Researcher: The chaperone NapD, from Pseudomonadota, offers a site where helix meets strand, mixing greasy side chains with charged ones and backbone groups. How does a minibinder cover the nonpolar parts without leaving polar groups short of partners?

The target sequence is: MNICGVLVHARPGQAASVRARMKALPGVEIHRETPEGRFVVTVEDLPGVDVAETVLALHRLPGVLTAALVYHHFEPDPENEDAPVKA

The starting binder is: SFAEEVSSAYEILRFAVEAGVPPSTIVFIAKMLLRYFEREAGDSPERKRKVREFRRLYEAIRDGDPPEAVREFFARQ

Computed backbone of the complex, before any changes:
């Protein structure tokens, strides 16, 4: 499973509509928003939706100036990701 | 449009290089964007041509130094 950190820059005055549109996208979570219309979001893989498709959708949302990938995390195969507290 | 989506993908790659993300991240996103475009091109000859151009960038990224490959590709545009 892939998780990407994305910095989204919205046009001034369009931050509310961009926020609503991002919340409607599967796999997008907003962590921070600034007064100038910048959002720190994470994007993760979902069944049938790859992170790249979602990042492209973020870049093309109405009112979005850019969607800059600033972080990428890949979770390993399931046999390697389980909680260590069990052992 | 498809052409606009491809243009956005080039911008995503250029901005990722400017942001200084790790080379493995550049390879990752280029590979996944290529996969998406190969699926969306279908049988359209014009779309396939755009995908082949993007694939050349991906191969340069994969086989070389990803930030430099991206910069060189844009310098030739």
């Amino acid at each position: 499973m892939n998780i990407c950190g994305v910095l989204v820059h919205a046009r001034p005055g369009q931050a509310a509509s961009v926020r609503a549109r991002m919340k409607a996208l599967p796999g997008v979570e907003i962590h921070r928003e600034t007064p100038e219309g910048r959002f720190v979001v994470t994007v993760e893989d979902l069944p049938g939706v790859d992170v790249a498709e979602t990042v492209l959708a973020l870049h093309r949302l109405p009112g979005v100036l850019t969607a800059a990938l600033v972080y990428h995390h890949f979770e390993p195969d399931p046999e390697n990701e389980d909680a260590p507290v069990k052992a | 449009s498809f052409a606009e989506e491809v243009s956005s993908a080039y911008e995503i790659l250029r901005f990722a290089v400017e942001a200084g993300v790790p080379p493995s991240t550049i390879v990752f996103i280029a590979k996944m964007l290529l996969r998406y475009f190969e699926r969306e091109a279908g049988d359209s000859p014009e779309r396939k041509r755009k995908v082949r151009e993007f694939r050349r960038l991906y191969e340069a990224i994969r086989d070389g130094d990803p930030p430099e490959a991206v910069r060189e590709f844009f310098a030739r545009q």

Modeller: The structures and outcomes here all come from a structural model, so they are plausible predictions that no measurement has confirmed. The starting binder has no reliable placement on the target. Each variant is compared with the reference, meaning the best design so far.

Researcher: What does changing the binder's valine 21 to alanine do?

Modeller: It is expected to help greatly. The binder now settles into a defined position, with Ala21, in the loop between helices 1 and 2, against the target's Val70. Perhaps the smaller side chain lets the loop approach the strand, though there is no dependable earlier pose to compare. This variant becomes the reference.

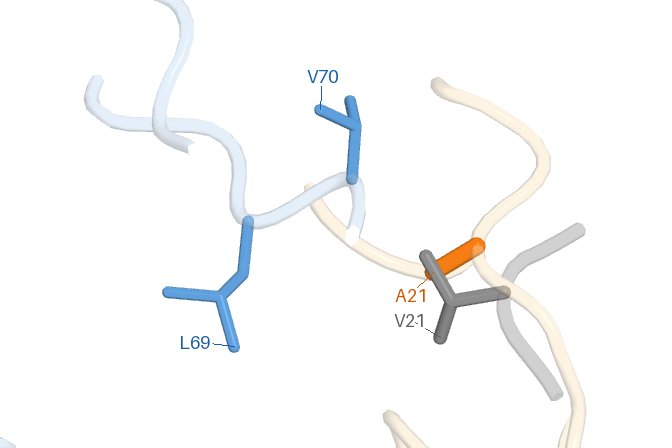
Valine 21 to alanine near the target's Leu69 and Val70, with the old side chain gray, the new one orange and target residues blue. Here and below, any dashes link polar atoms that lie close in one sampled model; a bond that most other predictions lack is treated as absent in the text.

Researcher: And phenylalanine 15 to aspartate, in helix 1?

Modeller: That is expected to help. Phe15 lies against the target's His59, Thr66 and Ala68. Aspartate keeps the Thr66 and Ala68 contacts and adds a hydrogen bond to the backbone of target Ala67. The binder's Ser8 gains a hydrogen bond to His59, while its Thr25 loses one to the backbone of target His72. This stretch of strand seems to suit a small polar partner better than a ring. Asp15 is carried forward.

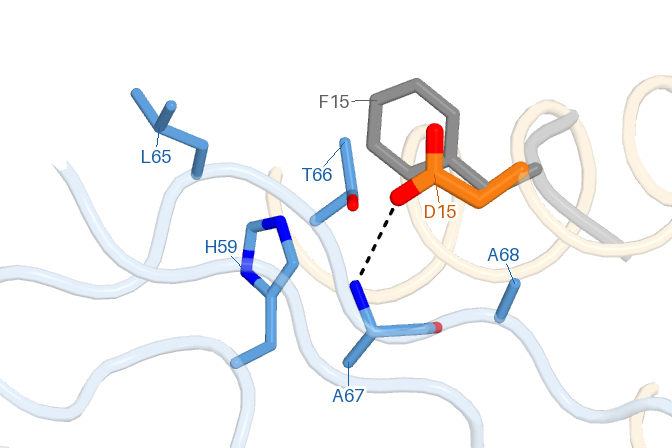
Phenylalanine 15 to aspartate, with the target's His59, Thr66, Ala67 and Ala68.

Researcher: What about alanine 9 to lysine together with phenylalanine 37 to valine?

Modeller: The pair is expected to hurt badly, and the binder loses its defined placement. In the reference, Ala9 in helix 1 grazes the target's Leu56, and Phe37 in helix 2 rests on it. Lysine brings length and charge to this greasy spot while valine shortens the cover, so either could be responsible. Neither is kept.

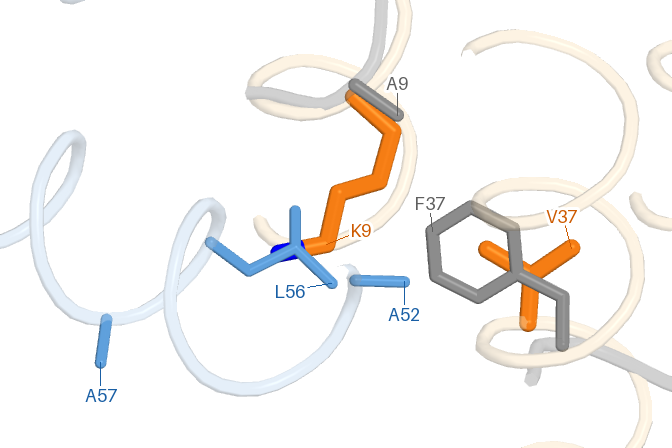
Alanine 9 to lysine and phenylalanine 37 to valine, laid onto the earlier pose beside the target's Ala52, Leu56 and Ala57.

Researcher: How does serine 8 to alanine fare with alanine 16 to asparagine?

Modeller: These helix 1 mutations are expected to hurt a great deal. Ala8 still touches the target's His59 and Arg60 but lacks the hydroxyl that bonds to His59. Asn16 trades side-chain contact with target Leu69 for a hydrogen bond to its backbone and contact with Ala68. Helix 2 gains contacts around target Ala52, but its Thr25 leaves Leu69 and Tyr71. The two mutations cannot be judged separately, and the reference stands.

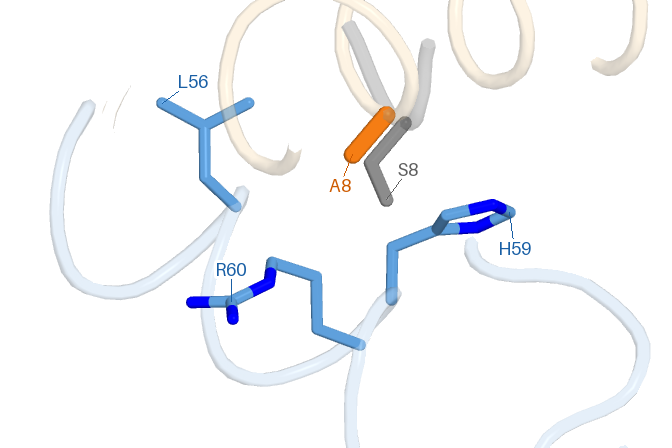
Serine 8 to alanine, with the target's Leu56, His59 and Arg60.

Researcher: Suppose alanine 16 goes to serine and alanine 19 to phenylalanine?

Modeller: Together they are expected to help. Ser16 hydrogen-bonds to the backbone of target Leu69, where alanine offers only nonpolar contact. Ala19 scarcely reaches the target's Ala68 and Val70, whereas Phe19 lies on its Leu7 and Val70. The binder's Thr25 regains its bond to the His72 backbone, though Asp15 loses its links to target Ala67 and Ala68. Covering the greasy strand surface is a plausible benefit, but neither mutation can claim the credit alone. Both enter the reference.

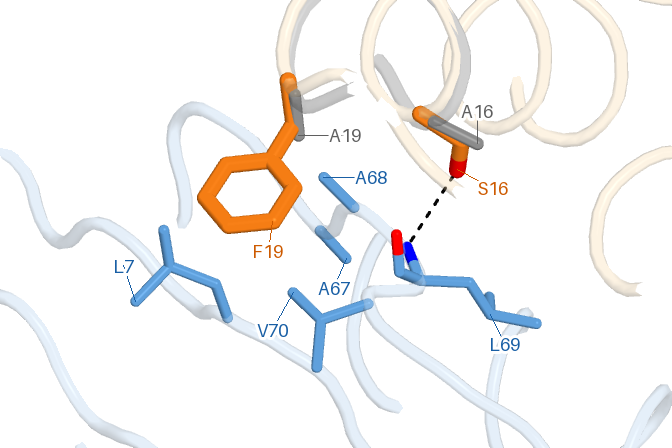
Alanine 19 to phenylalanine and alanine 16 to serine, with the target's Leu7, Ala68, Leu69 and Val70.

Researcher: What happens with glutamate 4 to asparagine plus isoleucine 12 to leucine?

Modeller: A large setback: this helix 1 pair is expected to hurt. Neutral Asn4 cannot replace the salt bridge from Glu4 to the target's Arg60. Leu12 keeps isoleucine's contacts with target Val55, Leu56 and His59 and adds Ala67. In helix 2, Met32 gains contacts, but Thr25 loses its hold on target Leu69 and the His72 backbone, and Phe28 leaves target Val51. The missing charge or the altered branching could be the cause. Both are dropped.

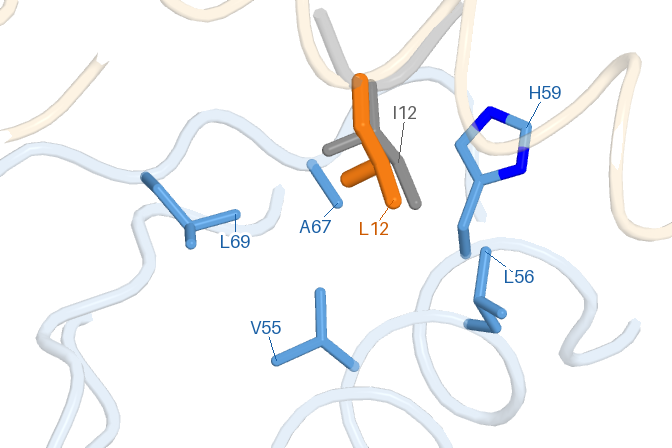
Isoleucine 12 to leucine, with the target's Val55, Leu56, His59, Ala67 and Leu69.

Researcher: And isoleucine 12 to aspartate alone?

Modeller: It is expected to hurt severely, leaving no trustworthy pose. Ile12 sits against the target's Val55, Leu56 and His59, and a carboxylate there would probably have to shed water in largely nonpolar surroundings. Isoleucine stays.

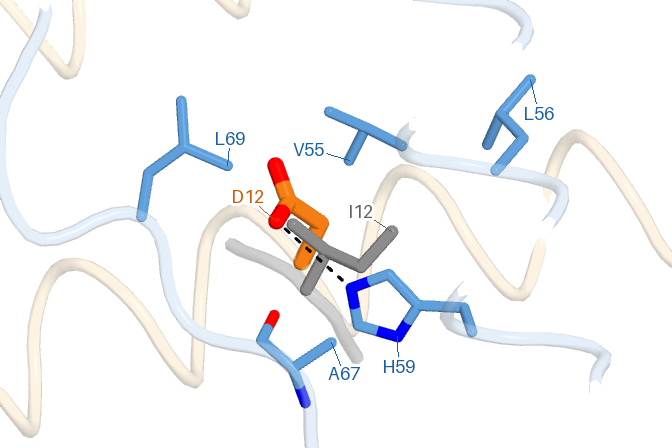
Isoleucine 12 to aspartate, with the target's Val55, Leu56, His59, Ala67 and Leu69.

Researcher: What comes of phenylalanine 19 to tryptophan?

Modeller: Little change is expected. The larger ring keeps contact with the target's Val70 but loses Leu7, so extra bulk seems to buy nothing. The reference retains Phe19.

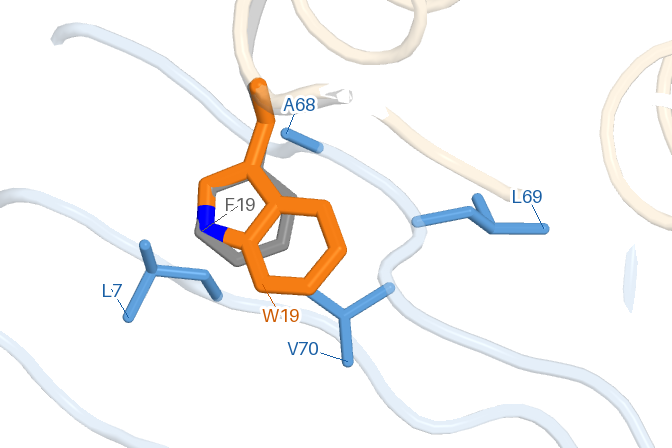
Phenylalanine 19 to tryptophan, with the target's Leu7, Ala68, Leu69 and Val70.

Researcher: How about glutamate 11 to tyrosine with phenylalanine 19 to methionine?

Modeller: That is expected to be roughly neutral. In helix 1, Tyr11 touches the target's His59 without glutamate's hydrogen bond. Met19 lies on target Ala68 instead of Leu7 and Val70, and the binder's Ser16 gains contact with Leu69. Both positions look adaptable, unless opposing effects cancel. The reference is unchanged.

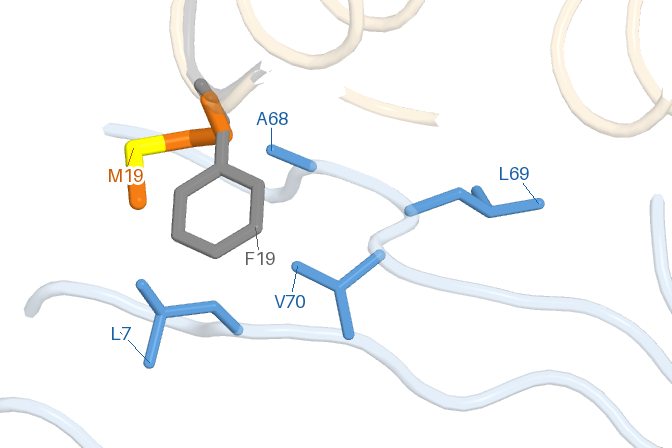
Phenylalanine 19 to methionine, with the target's Leu7, Ala68, Leu69 and Val70.

Researcher: What does proline 22 to glutamine do in the loop?

Modeller: It is expected to make little difference. Pro22 only brushes the target's Val70, and glutamine finds no lasting partner. The binder's Thr25 loses its bond to the backbone of target His72, apparently at little cost. Proline remains.

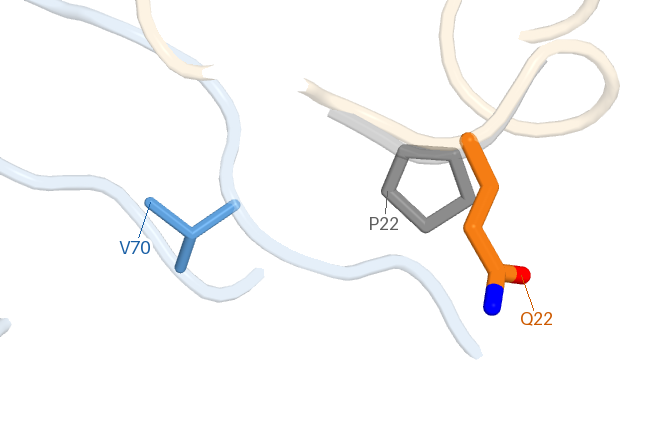
Proline 22 to glutamine, beside the target's Val70.

Researcher: And tyrosine 36 to asparagine, in helix 2?

Modeller: This is expected to hurt considerably. Tyr36 spans the target's Glu53 and Leu56, while the shorter asparagine reaches only Glu53. The binder's Ser8 and Glu11 also loosen their hold on target His59. New contacts, including a salt bridge from binder Arg39 to Glu53, do not compensate, which suggests that covering Leu56 matters. Tyrosine is kept.

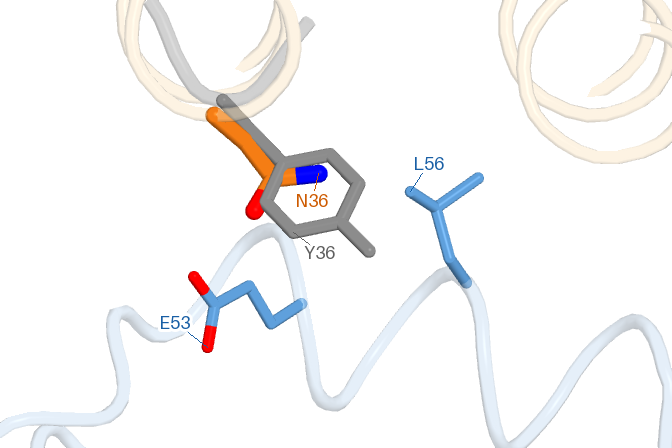
Tyrosine 36 to asparagine, with the target's Glu53 and Leu56.

Researcher: What about phenylalanine 37 to histidine?

Modeller: No real change is expected. Histidine rests on the target's Leu56 as phenylalanine does, and the binder's Glu5 gains contact with target Arg60. A more polar flat ring appears to serve here, but Phe37 stays in the reference.

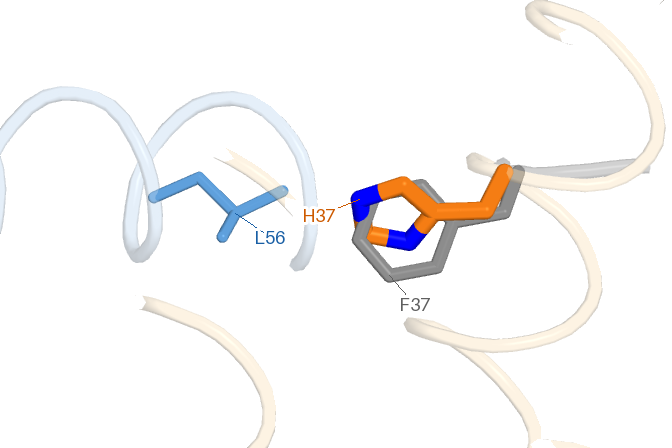
Phenylalanine 37 to histidine, beside the target's Leu56.

Researcher: How do serine 1 to asparagine and phenylalanine 28 to leucine fare together?

Modeller: They are expected to hurt. The binder's first residue only skims target Arg60 either way. Phe28, in helix 2, reaches the target's Asn2, Cys4, Val51 and His72, of which leucine retains only His72. Binder Ser16 and Arg39 gain contacts, but the variant is set aside. Losing the broad ring is the likelier cause, although that mutation is not isolated.

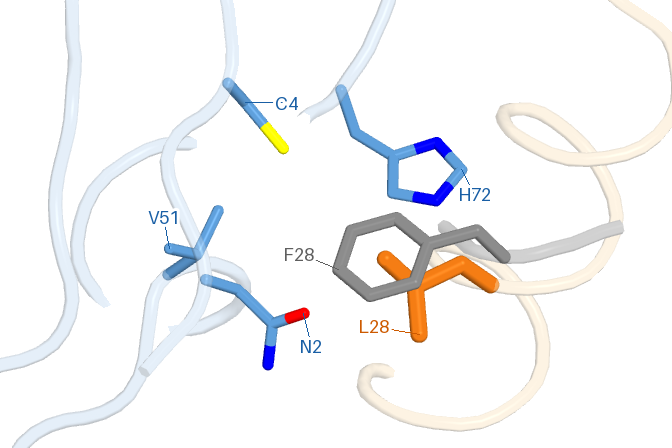
Phenylalanine 28 to leucine, with the target's Asn2, Cys4, Val51 and His72.

Researcher: What if tyrosine 36 goes to aspartate?

Modeller: It is expected to hurt. Aspartate puts a negative charge near the target's Asp50 and Glu53 and gives up Leu56. The binder's Leu33 also leaves Leu56, while Glu5 picks it up. Repulsion may contribute, but neutral asparagine fares even worse, so losing the ring is the better shared explanation. The contacts do not settle why aspartate costs less. Tyr36 stays.

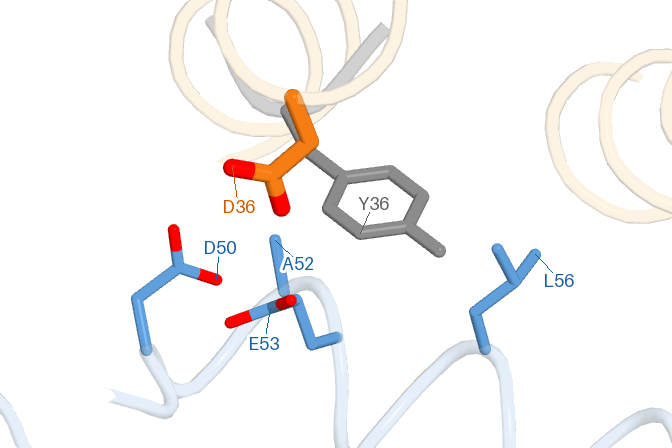
Tyrosine 36 to aspartate, with the target's Asp50, Ala52, Glu53 and Leu56.

Researcher: And alanine 9 to phenylalanine?

Modeller: That is expected to hurt too. Phe9 makes no more than alanine's glancing contact with the target's Leu56, and the binder's Phe37 loses its contact there. The added bulk may crowd that neighbor, which could also apply to lysine at this position. Alanine is retained.

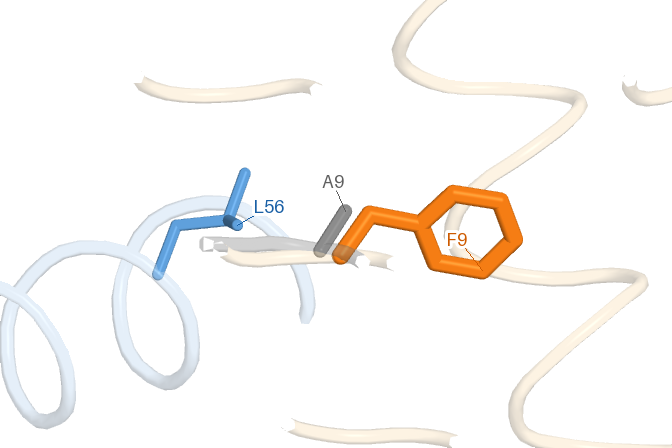
Alanine 9 to phenylalanine, beside the target's Leu56.

Researcher: What does serine 24 to threonine do, in helix 2?

Modeller: It is expected to leave things much as they are. Either residue is at the fringe of the target's His72, so the extra methyl has little to meet. Binder Ser16 gains contact with target Leu69, but the reference stands.

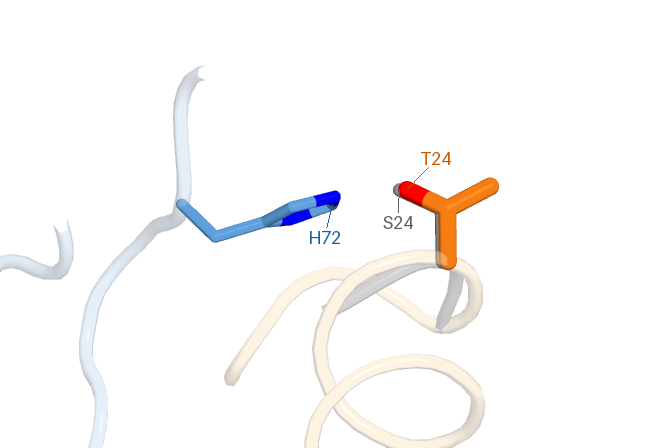
Serine 24 to threonine, beside the target's His72.

Researcher: Which design comes out best overall?

Modeller: The one combining valine 21 to alanine, phenylalanine 15 to aspartate, alanine 16 to serine and alanine 19 to phenylalanine. It is predicted to be far better than the start, with a well-defined interface.

Its sequence is: SFAEEVSSAYEILRDSVEFGAPPSTIVFIAKMLLRYFEREAGDSPERKRKVREFRRLYEAIRDGDPPEAVREFFARQ

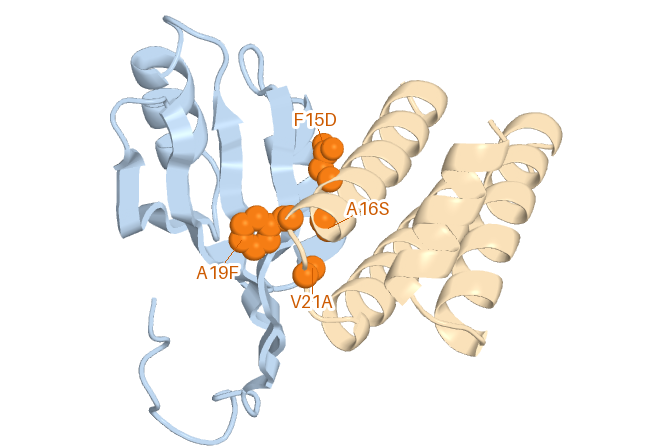
The whole final complex, with the target pale blue, the binder pale orange and side chains that differ from the start as orange spheres.

Researcher: So what does this target want from a binder?

Modeller: The predictions favor nonpolar cover for the target's helix around Ala52, Val55 and Leu56. The binder supplies it through Ile12, Ile29 and Leu33, with rings at 36 and 37. Toward the target's strands, they favor alanine at binder position 21, a broad ring at 28 and, less strictly, a large nonpolar residue at 19.

Polar groups complete the modelled interface. Binder Asp15 sits by target Thr66, Ser16 and Thr25 bond to the backbone of Leu69 and His72, and Ser8 and Glu11 bond to His59. Salt bridges join binder Glu4 to target Arg60 and binder Arg39 to target Asp50, though their separate worth is untested.

The predictions argue against negative charge at binder position 12, bulk at 9 and short polar side chains at 36, and more tentatively against giving up the ring at 28.